Nanobody swaps around a phenylalanine of a DUF4873 protein

A phenylalanine on a helix was the landmark of this site on a DUF4873 domain-containing protein from Streptomyces. A nanobody was fitted against it and then altered, each step starting from the best design so far. All structures and binding changes here were computed, and none came from an experiment.

Target sequence: MAKDYESEAHVVIDGEEFPVYARFTIYLGDGIKEWHGTLAADEPGLGFRLVSADHAQLRMPDGKEGAVLATRADSGGLISFTGTGPAPV

Starting nanobody: QVQLQESGGGLVQAGGSLRLSCAASERTFSLYEMGWFRQGPGKEREFAAAIEVDSGSTYYADSVKGRFTISRDNDKNTVYLQMNSLKPDDTAVYYCAALYEYSDDYTGVDEDKPYWGQGTQVTVSS

A model of the two together, with the target as the first chain:
């Protein structure tokens, strides 16, 4: 079973915050919840920072955070990621 | 096949300056961004500065903004990091990183992640 989320959010990296638009899916299986998605960002260079980072958080509007690892950053500002811990919902 | 060669590290007194260089060996692929990351003693590696190759746009971590300047050679796959007003907290291994543009074709270059140099030590003494 999968549930889709789409929201304005922030990425927190190295103590700095950047606005993004997040789209992700949470897969609810018999074991570990998995979640993956994309971030759209206007901040120049955010994709490069994220694919190079060891740690980053996705912060939702209600303040919940989930750890993320960027897996690809396109030159158009679209960043693919996977969750590395509990989803922020 | 992508190799990044850093140079320019060393020992410098607080308040001093250093200039780091990084050259990317591969020129046949579309280089998108180059930048510098650093890892201080007992710390995680953190972003310092980057430049987008085509636009020339530069980005800095808050901790170095106003003191560090990244630039590139227009004719080369080389970036420079001018580090001024250095502080002991700037002591770190500085790593060059390069990110290539996404392509649908296999090119022998992994566009999904950055390529890293070996690092160059910068030590700032008081």
């Amino acid at each position: 079973m999968a549930k889709d989320y789409e929201s304005e959010a922030h990425v927190v990296i190295d103590g700095e915050e950047f606005p993004v638009y997040a789209r992700f899916t949470i897969y609810l299986g018999d074991g570990i919840k998995e979640w993956h998605g994309t971030l759209a960002a206007d901040e120049p260079g955010l994709g490069f920072r994220l694919v190079s980072a060891d740690h980053a958080q996705l912060r939702m509007p209600d303040g919940k955070e989930g750890a993320v690892l960027a897996t690809r950053a396109d030159s158009g500002g679209l960043i693919s990621f996977t969750g590395t811990g509990p989803a922020p919902v | 096949q992508v190799q990044l060669q850093e140079s320019g590290g060393g020992l410098v007194q607080a308040g001093g300056s250093l200039r780091l260089s990084c050259a990317a060996s591969e020129r046949t692929f579309s280089l998108y961004e180059m930048g510098w990351f650093r890892q201080g003693p007992g710390k995680e590696r953190e972003f310092a500065a980057a430049i987008e190759v085509d636009s020339g746009s530069t980005y800095y971590a808050d901790s170095v903004k106003g003191r560090f300047t990244i630039s590139r050679d227009n004719d080369k796959n080389t970036v420079y990091l001018q580090m001024n007003s250095l502080k002991p907290d700037d002591t770190a291994v500085y790593y060059c990183a390069a990110l290539y543009e996404y392509s649908d074709d296999y090119t022998g270059v992994d566009e999904d992640k950055p390529y890293w140099g070996q690092g160059t030590q910068v030590t700032v003494s008081s």

Numbering runs sequentially along each chain and follows no antibody scheme. At the start, the binder's E33, F37, A50, A97 and L99 surrounded that phenylalanine, F48. The target's R49, V51 and S52 continued the helical surface, flanked by a loop carrying P44 and G45 and a strand carrying R72.

Bearing the first swap, P114A in CDR3, the binder was predicted to bind far less strongly. The proline had rested against the target's V51 and S52, whereas the alanine variant could not be placed reliably. Alanine offers less nonpolar surface and frees the backbone, and either may have mattered.

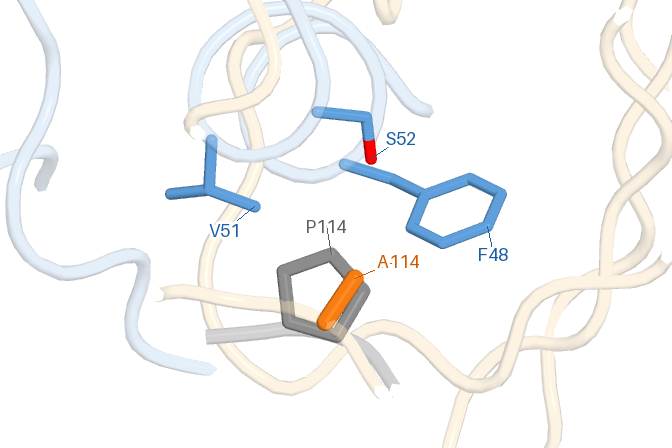
P114A overlaid on the earlier pose near the target's F48, V51 and S52, with the old side chain gray, the new one orange and target residues blue. These views use one predicted model apiece and draw its polar contacts as dashes; the description keeps to bonds found in a majority of the models.

With P114E, predicted affinity fell steeply, and no dependable binding geometry emerged. A carboxylate is costly to strip of water, which probably made it a poor neighbor for the target's V51.

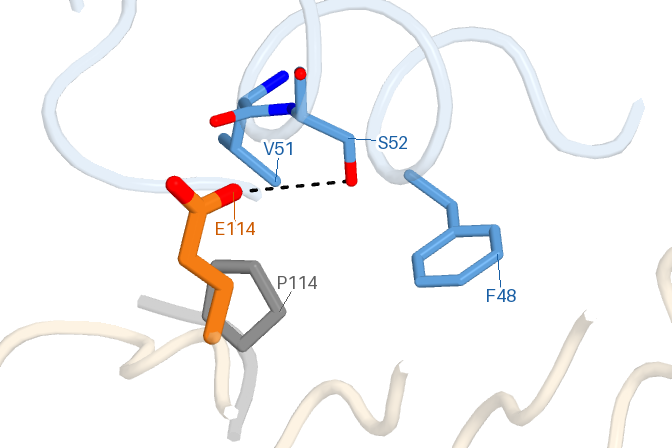
P114E beside the target's F48, V51 and S52.

The modelled interface with E33D, in CDR1, was far worse than the starting one. Glutamate had lain against the target's F48. Aspartate keeps the charge but is one carbon shorter, and with the variant's position uncertain, no contact explained so large a loss.

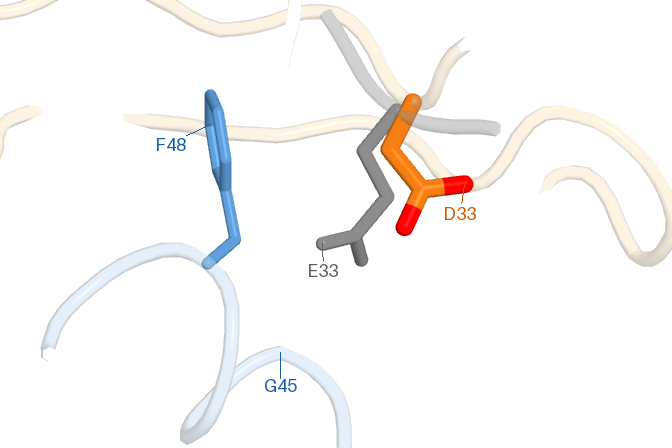
E33D overlaid on the earlier pose near the target's G45 and F48.

For E33D together with P114V, predicted binding went sharply downward. The original residues had touched the target's F48, V51 and S52, but the variant had no trustworthy placement. Since E33D had done as badly alone, this step said little about valine.

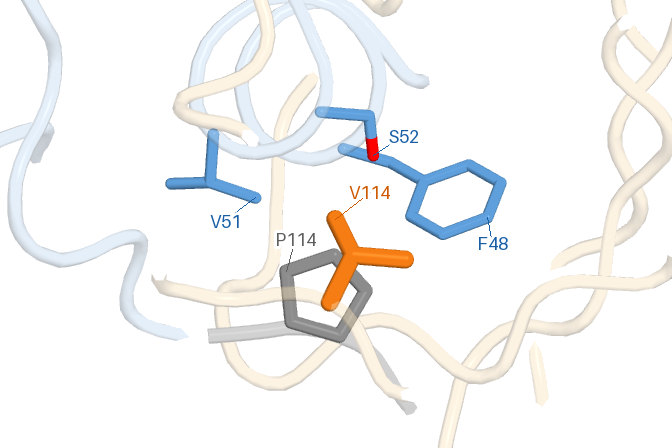
P114V overlaid on the earlier pose near the target's F48, V51 and S52.

Swapping in G35E and Y59V left a much weaker predicted binder, again without a settled pose. The CDR1 glycine had only grazed the target's F48, and the CDR2 tyrosine had covered its P44 and G45. Crowding by the glutamate or loss of the ring could have been responsible.

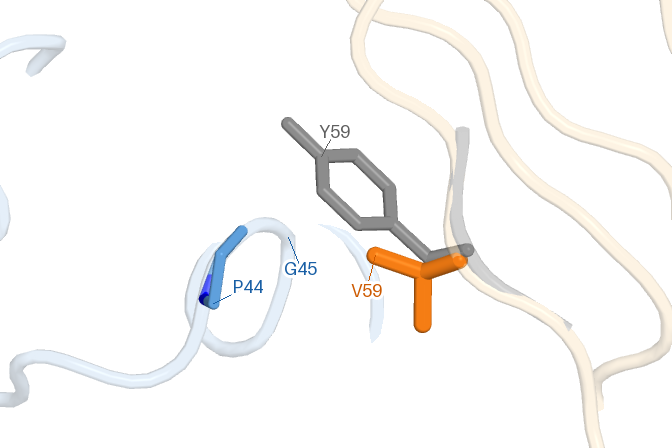
Y59V overlaid on the earlier pose near the target's P44 and G45.

The trio of Y32F in CDR1 with Y102H and D112N in CDR3 made little difference to predicted binding. F32 kept the tyrosine's contact with the target's S75 and added D74. H102 stayed against the target's R72 and gained a hydrogen bond to it, while N112 merely brushed V51, T71 and R72, the last of which aspartate had leaned on. The binder's F47 and D62 lost backbone hydrogen bonds with the target's D14 and E16. Gains and losses may have cancelled, and the starting design was kept.

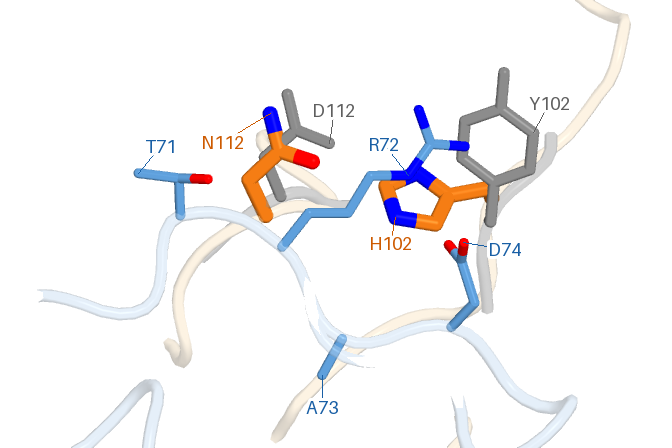
D112N and Y102H beside the target's T71, R72, A73 and D74.

Carrying F29S and E33D, both in CDR1, the binder was predicted to bind more strongly, and it became the best design so far. D33 lay against the target's F48 as glutamate had, and neither residue at 29 touched the target steadily. Because E33D alone had fared so poorly, F29S made the difference between those two variants. The contacts did not show why, though a change in loop shape was one possibility.

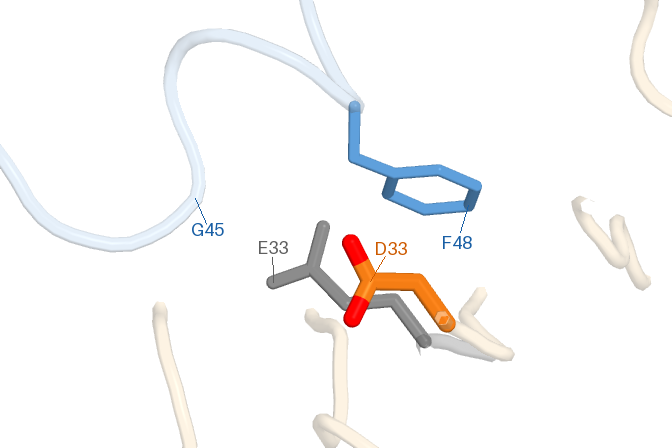
E33D beside the target's G45 and F48.

With D112N alone, predicted affinity improved, and the swap was carried forward. Aspartate had simply rested against the target's R72. Asparagine kept that contact and hydrogen-bonded to the backbone of A73, while its own backbone paired with that of T71. An amide can donate hydrogen bonds where a carboxylate cannot, which may have suited this strand, although these bonds had not appeared in the earlier trio.

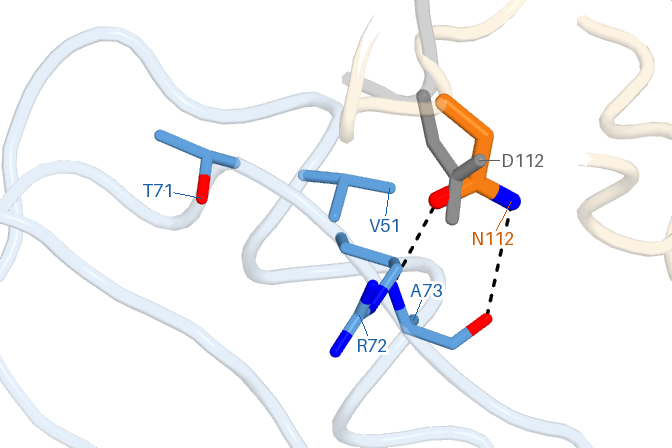
D112N beside the target's V51, T71, R72 and A73.

The interface with Y59L was computed to be worse than that of the best design so far. Leucine touched the target's E43, G45 and R49 but gave up P44, which the binder's E52 and S57 now met instead. The binder's E44 and F47 also lost their hydrogen bonds with the target's H55 and D14. A flat ring seemed to fit the loop better than a branched chain.

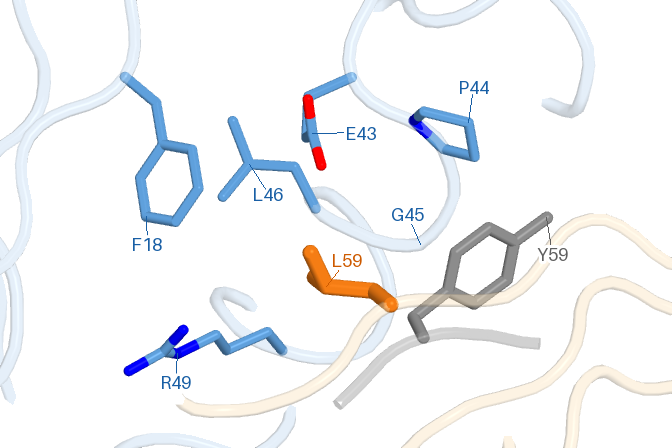
Y59L among the target's F18, E43, P44, G45, L46 and R49.

For Y59D, predicted binding also moved downward. Aspartate formed a salt bridge with the target's R49, and the binder's E101 gained a hydrogen bond to the target's S75. However, the new charge sat near the target's negative E43, and tyrosine's cover of P44 and G45 was gone. As with leucine, the new contacts apparently could not replace the ring.

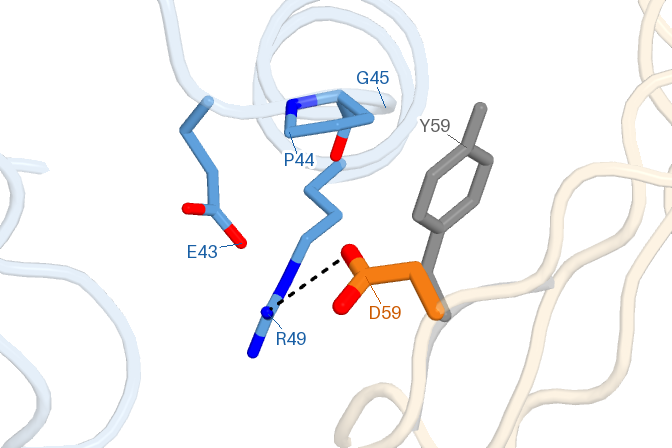
Y59D beside the target's E43, P44, G45 and R49.

Swapping in Y32S, N112D and P114V gave a stronger predicted binder, the new best design so far. Serine gave up tyrosine's contact with the target's S75. The restored aspartate kept R72 but dropped the bonds to T71 and A73, and the binder's K113 lost hydrogen bonds to the backbone of the target's V51 and A70. Valine, compact and nonpolar like proline, took over the contacts with V51 and S52. These mostly lost contacts did not explain the gain, and no single swap could be credited.

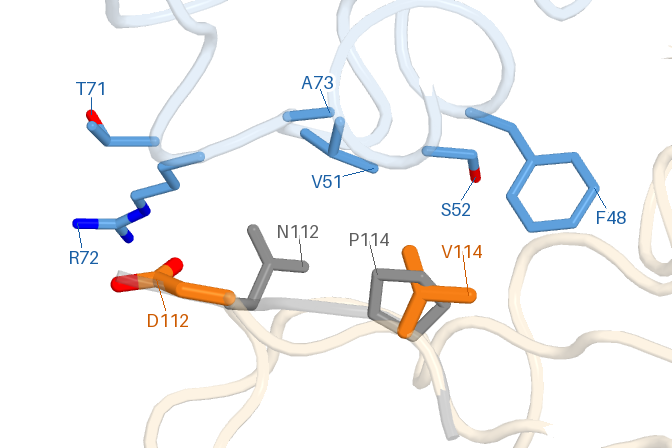
N112D and P114V beside the target's F48, V51, S52, T71, R72 and A73.

V114S made the binder much worse in the prediction. Valine had sat snugly on the target's V51 and S52, while the serine variant found no reliable pose. Taken with alanine and glutamate, this suggested that the position needed some nonpolar bulk.

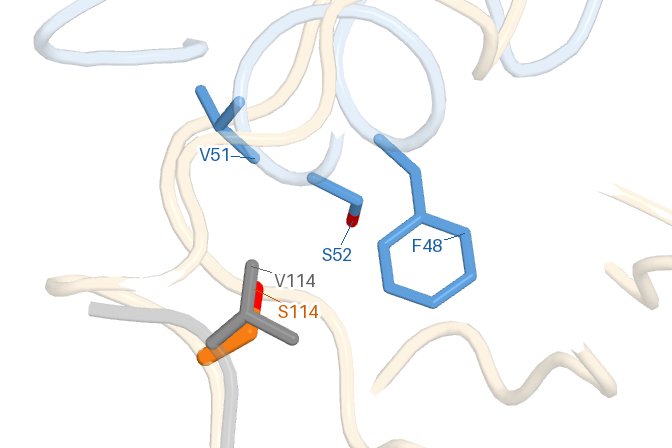
V114S overlaid on the earlier pose near the target's F48, V51 and S52.

Bearing L99F and Y102F in CDR3, the binder was expected to bind far less strongly. Leucine had touched the target's F48 and V51, and tyrosine its R72, but the new contacts could not be determined. A larger residue at 99 may have crowded the helix, though the lost hydroxyl at 102 could not be excluded.

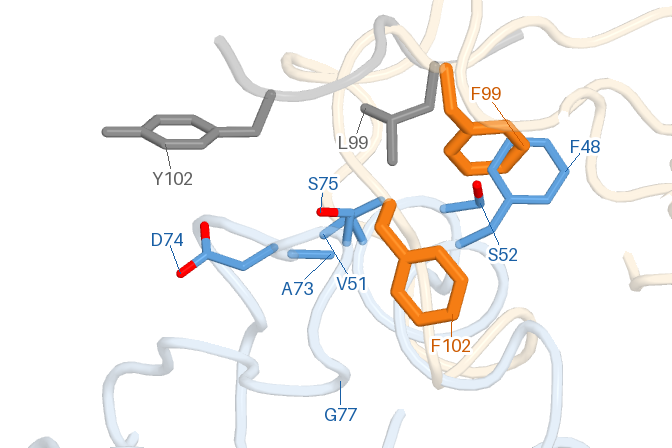
Y102F and L99F overlaid on the earlier pose near the target's F48, V51, S52, A73, D74, S75 and G77.

With G35K, L99F and Y102N, predicted affinity dropped heavily, and the placement was again uncertain. A long, charged lysine replaced the glycine beside the target's F48, the enlarged residue 99 returned, and the ring that had met the target's R72 was removed. Any of these might have been enough.

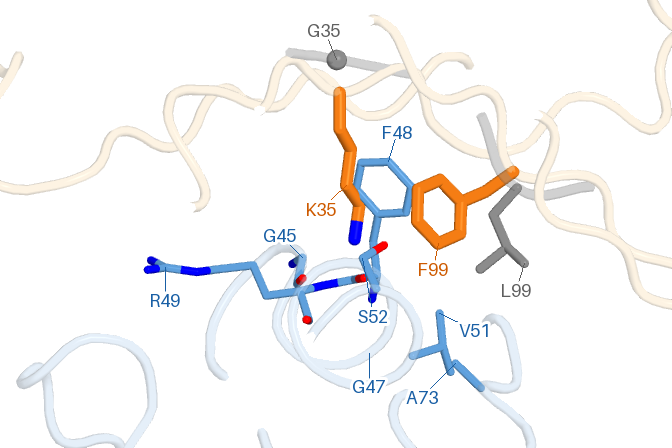
L99F and G35K overlaid on the earlier pose near the target's G45, G47, F48, R49, V51, S52 and A73.

The computed interface with A50Y in CDR2 and L99I was far poorer, with no dependable geometry. Both original residues had bordered the target's F48. Tyrosine is much larger than alanine, and isoleucine branches closer to the backbone than leucine, so either could have spoiled the fit.

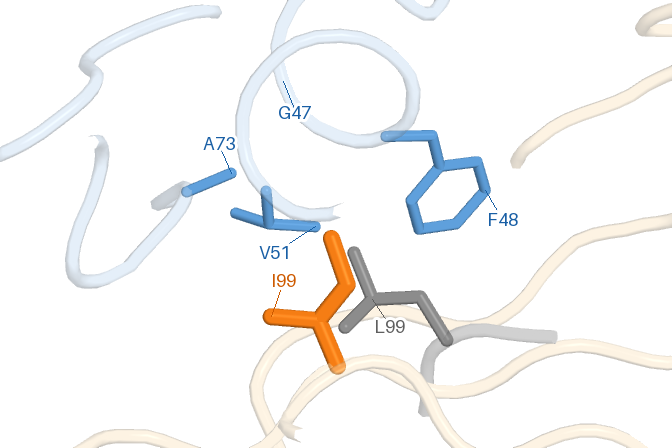
L99I beside the target's G47, F48, V51 and A73.

For D33Y, predicted binding headed steeply downward. Tyrosine kept aspartate's contact with the target's F48 and added G45. Elsewhere, the binder's E44 lost its hydrogen bond to the target's H55, and its D62 and Y102 left the target's E16 and R72, with the binder's D110 meeting R72 instead. The bulky ring may have shifted the whole binder.

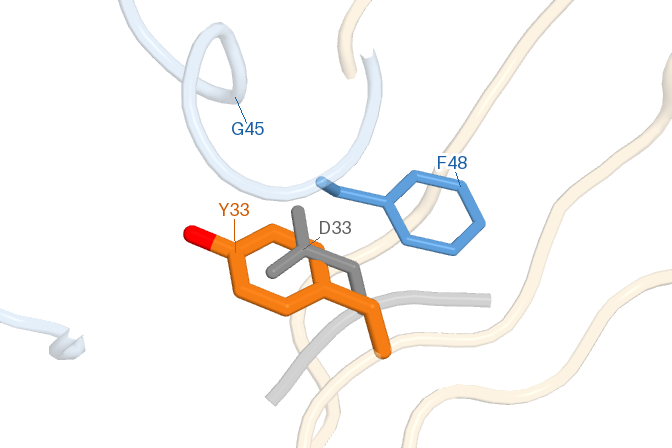
D33Y beside the target's G45 and F48.

The best design overall came from the step combining Y32S, N112D and P114V. It differed from the start by F29S, Y32S, E33D and P114V and was predicted to bind far better, with moderate confidence in the modelled interface.

Final nanobody: QVQLQESGGGLVQAGGSLRLSCAASERTSSLSDMGWFRQGPGKEREFAAAIEVDSGSTYYADSVKGRFTISRDNDKNTVYLQMNSLKPDDTAVYYCAALYEYSDDYTGVDEDKVYWGQGTQVTVSS

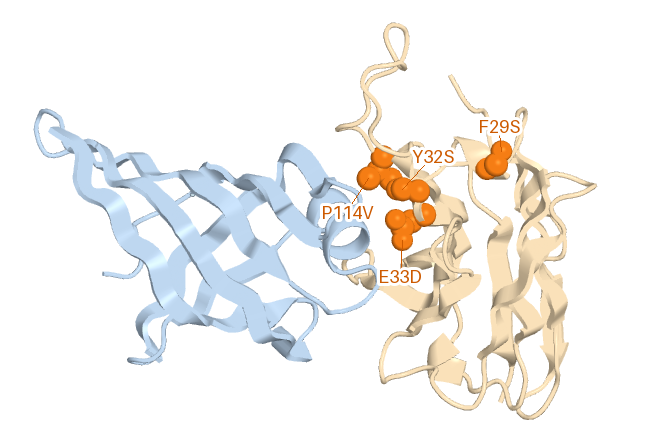
The final complex, with the target pale blue, the binder pale orange and side chains that differ from the start as orange spheres.

The predictions favored a close, mostly nonpolar fit around the target's F48, V51 and S52, supplied by the binder's F37, A50, A97, L99, V114 and W116. Position 114 did best with valine or proline, and poorly with alanine, serine or glutamate. Position 33 suited aspartate when serine occupied 29, and did not suit tyrosine. Variants that enlarged G35 or A50 or replaced L99 all fared badly, though always with other swaps present.

At the edges, the predictions favored tyrosine at 59 against the target's P44, G45 and R49. They accepted Y102 with either aspartate or asparagine at 112 against the target's R72, while the binder's E44, F47 and D62 supplied hydrogen bonds to the target's H55, D14 and E16. The changes they discouraged were added bulk around F48 and trading the ring at 59 for leucine or a charge.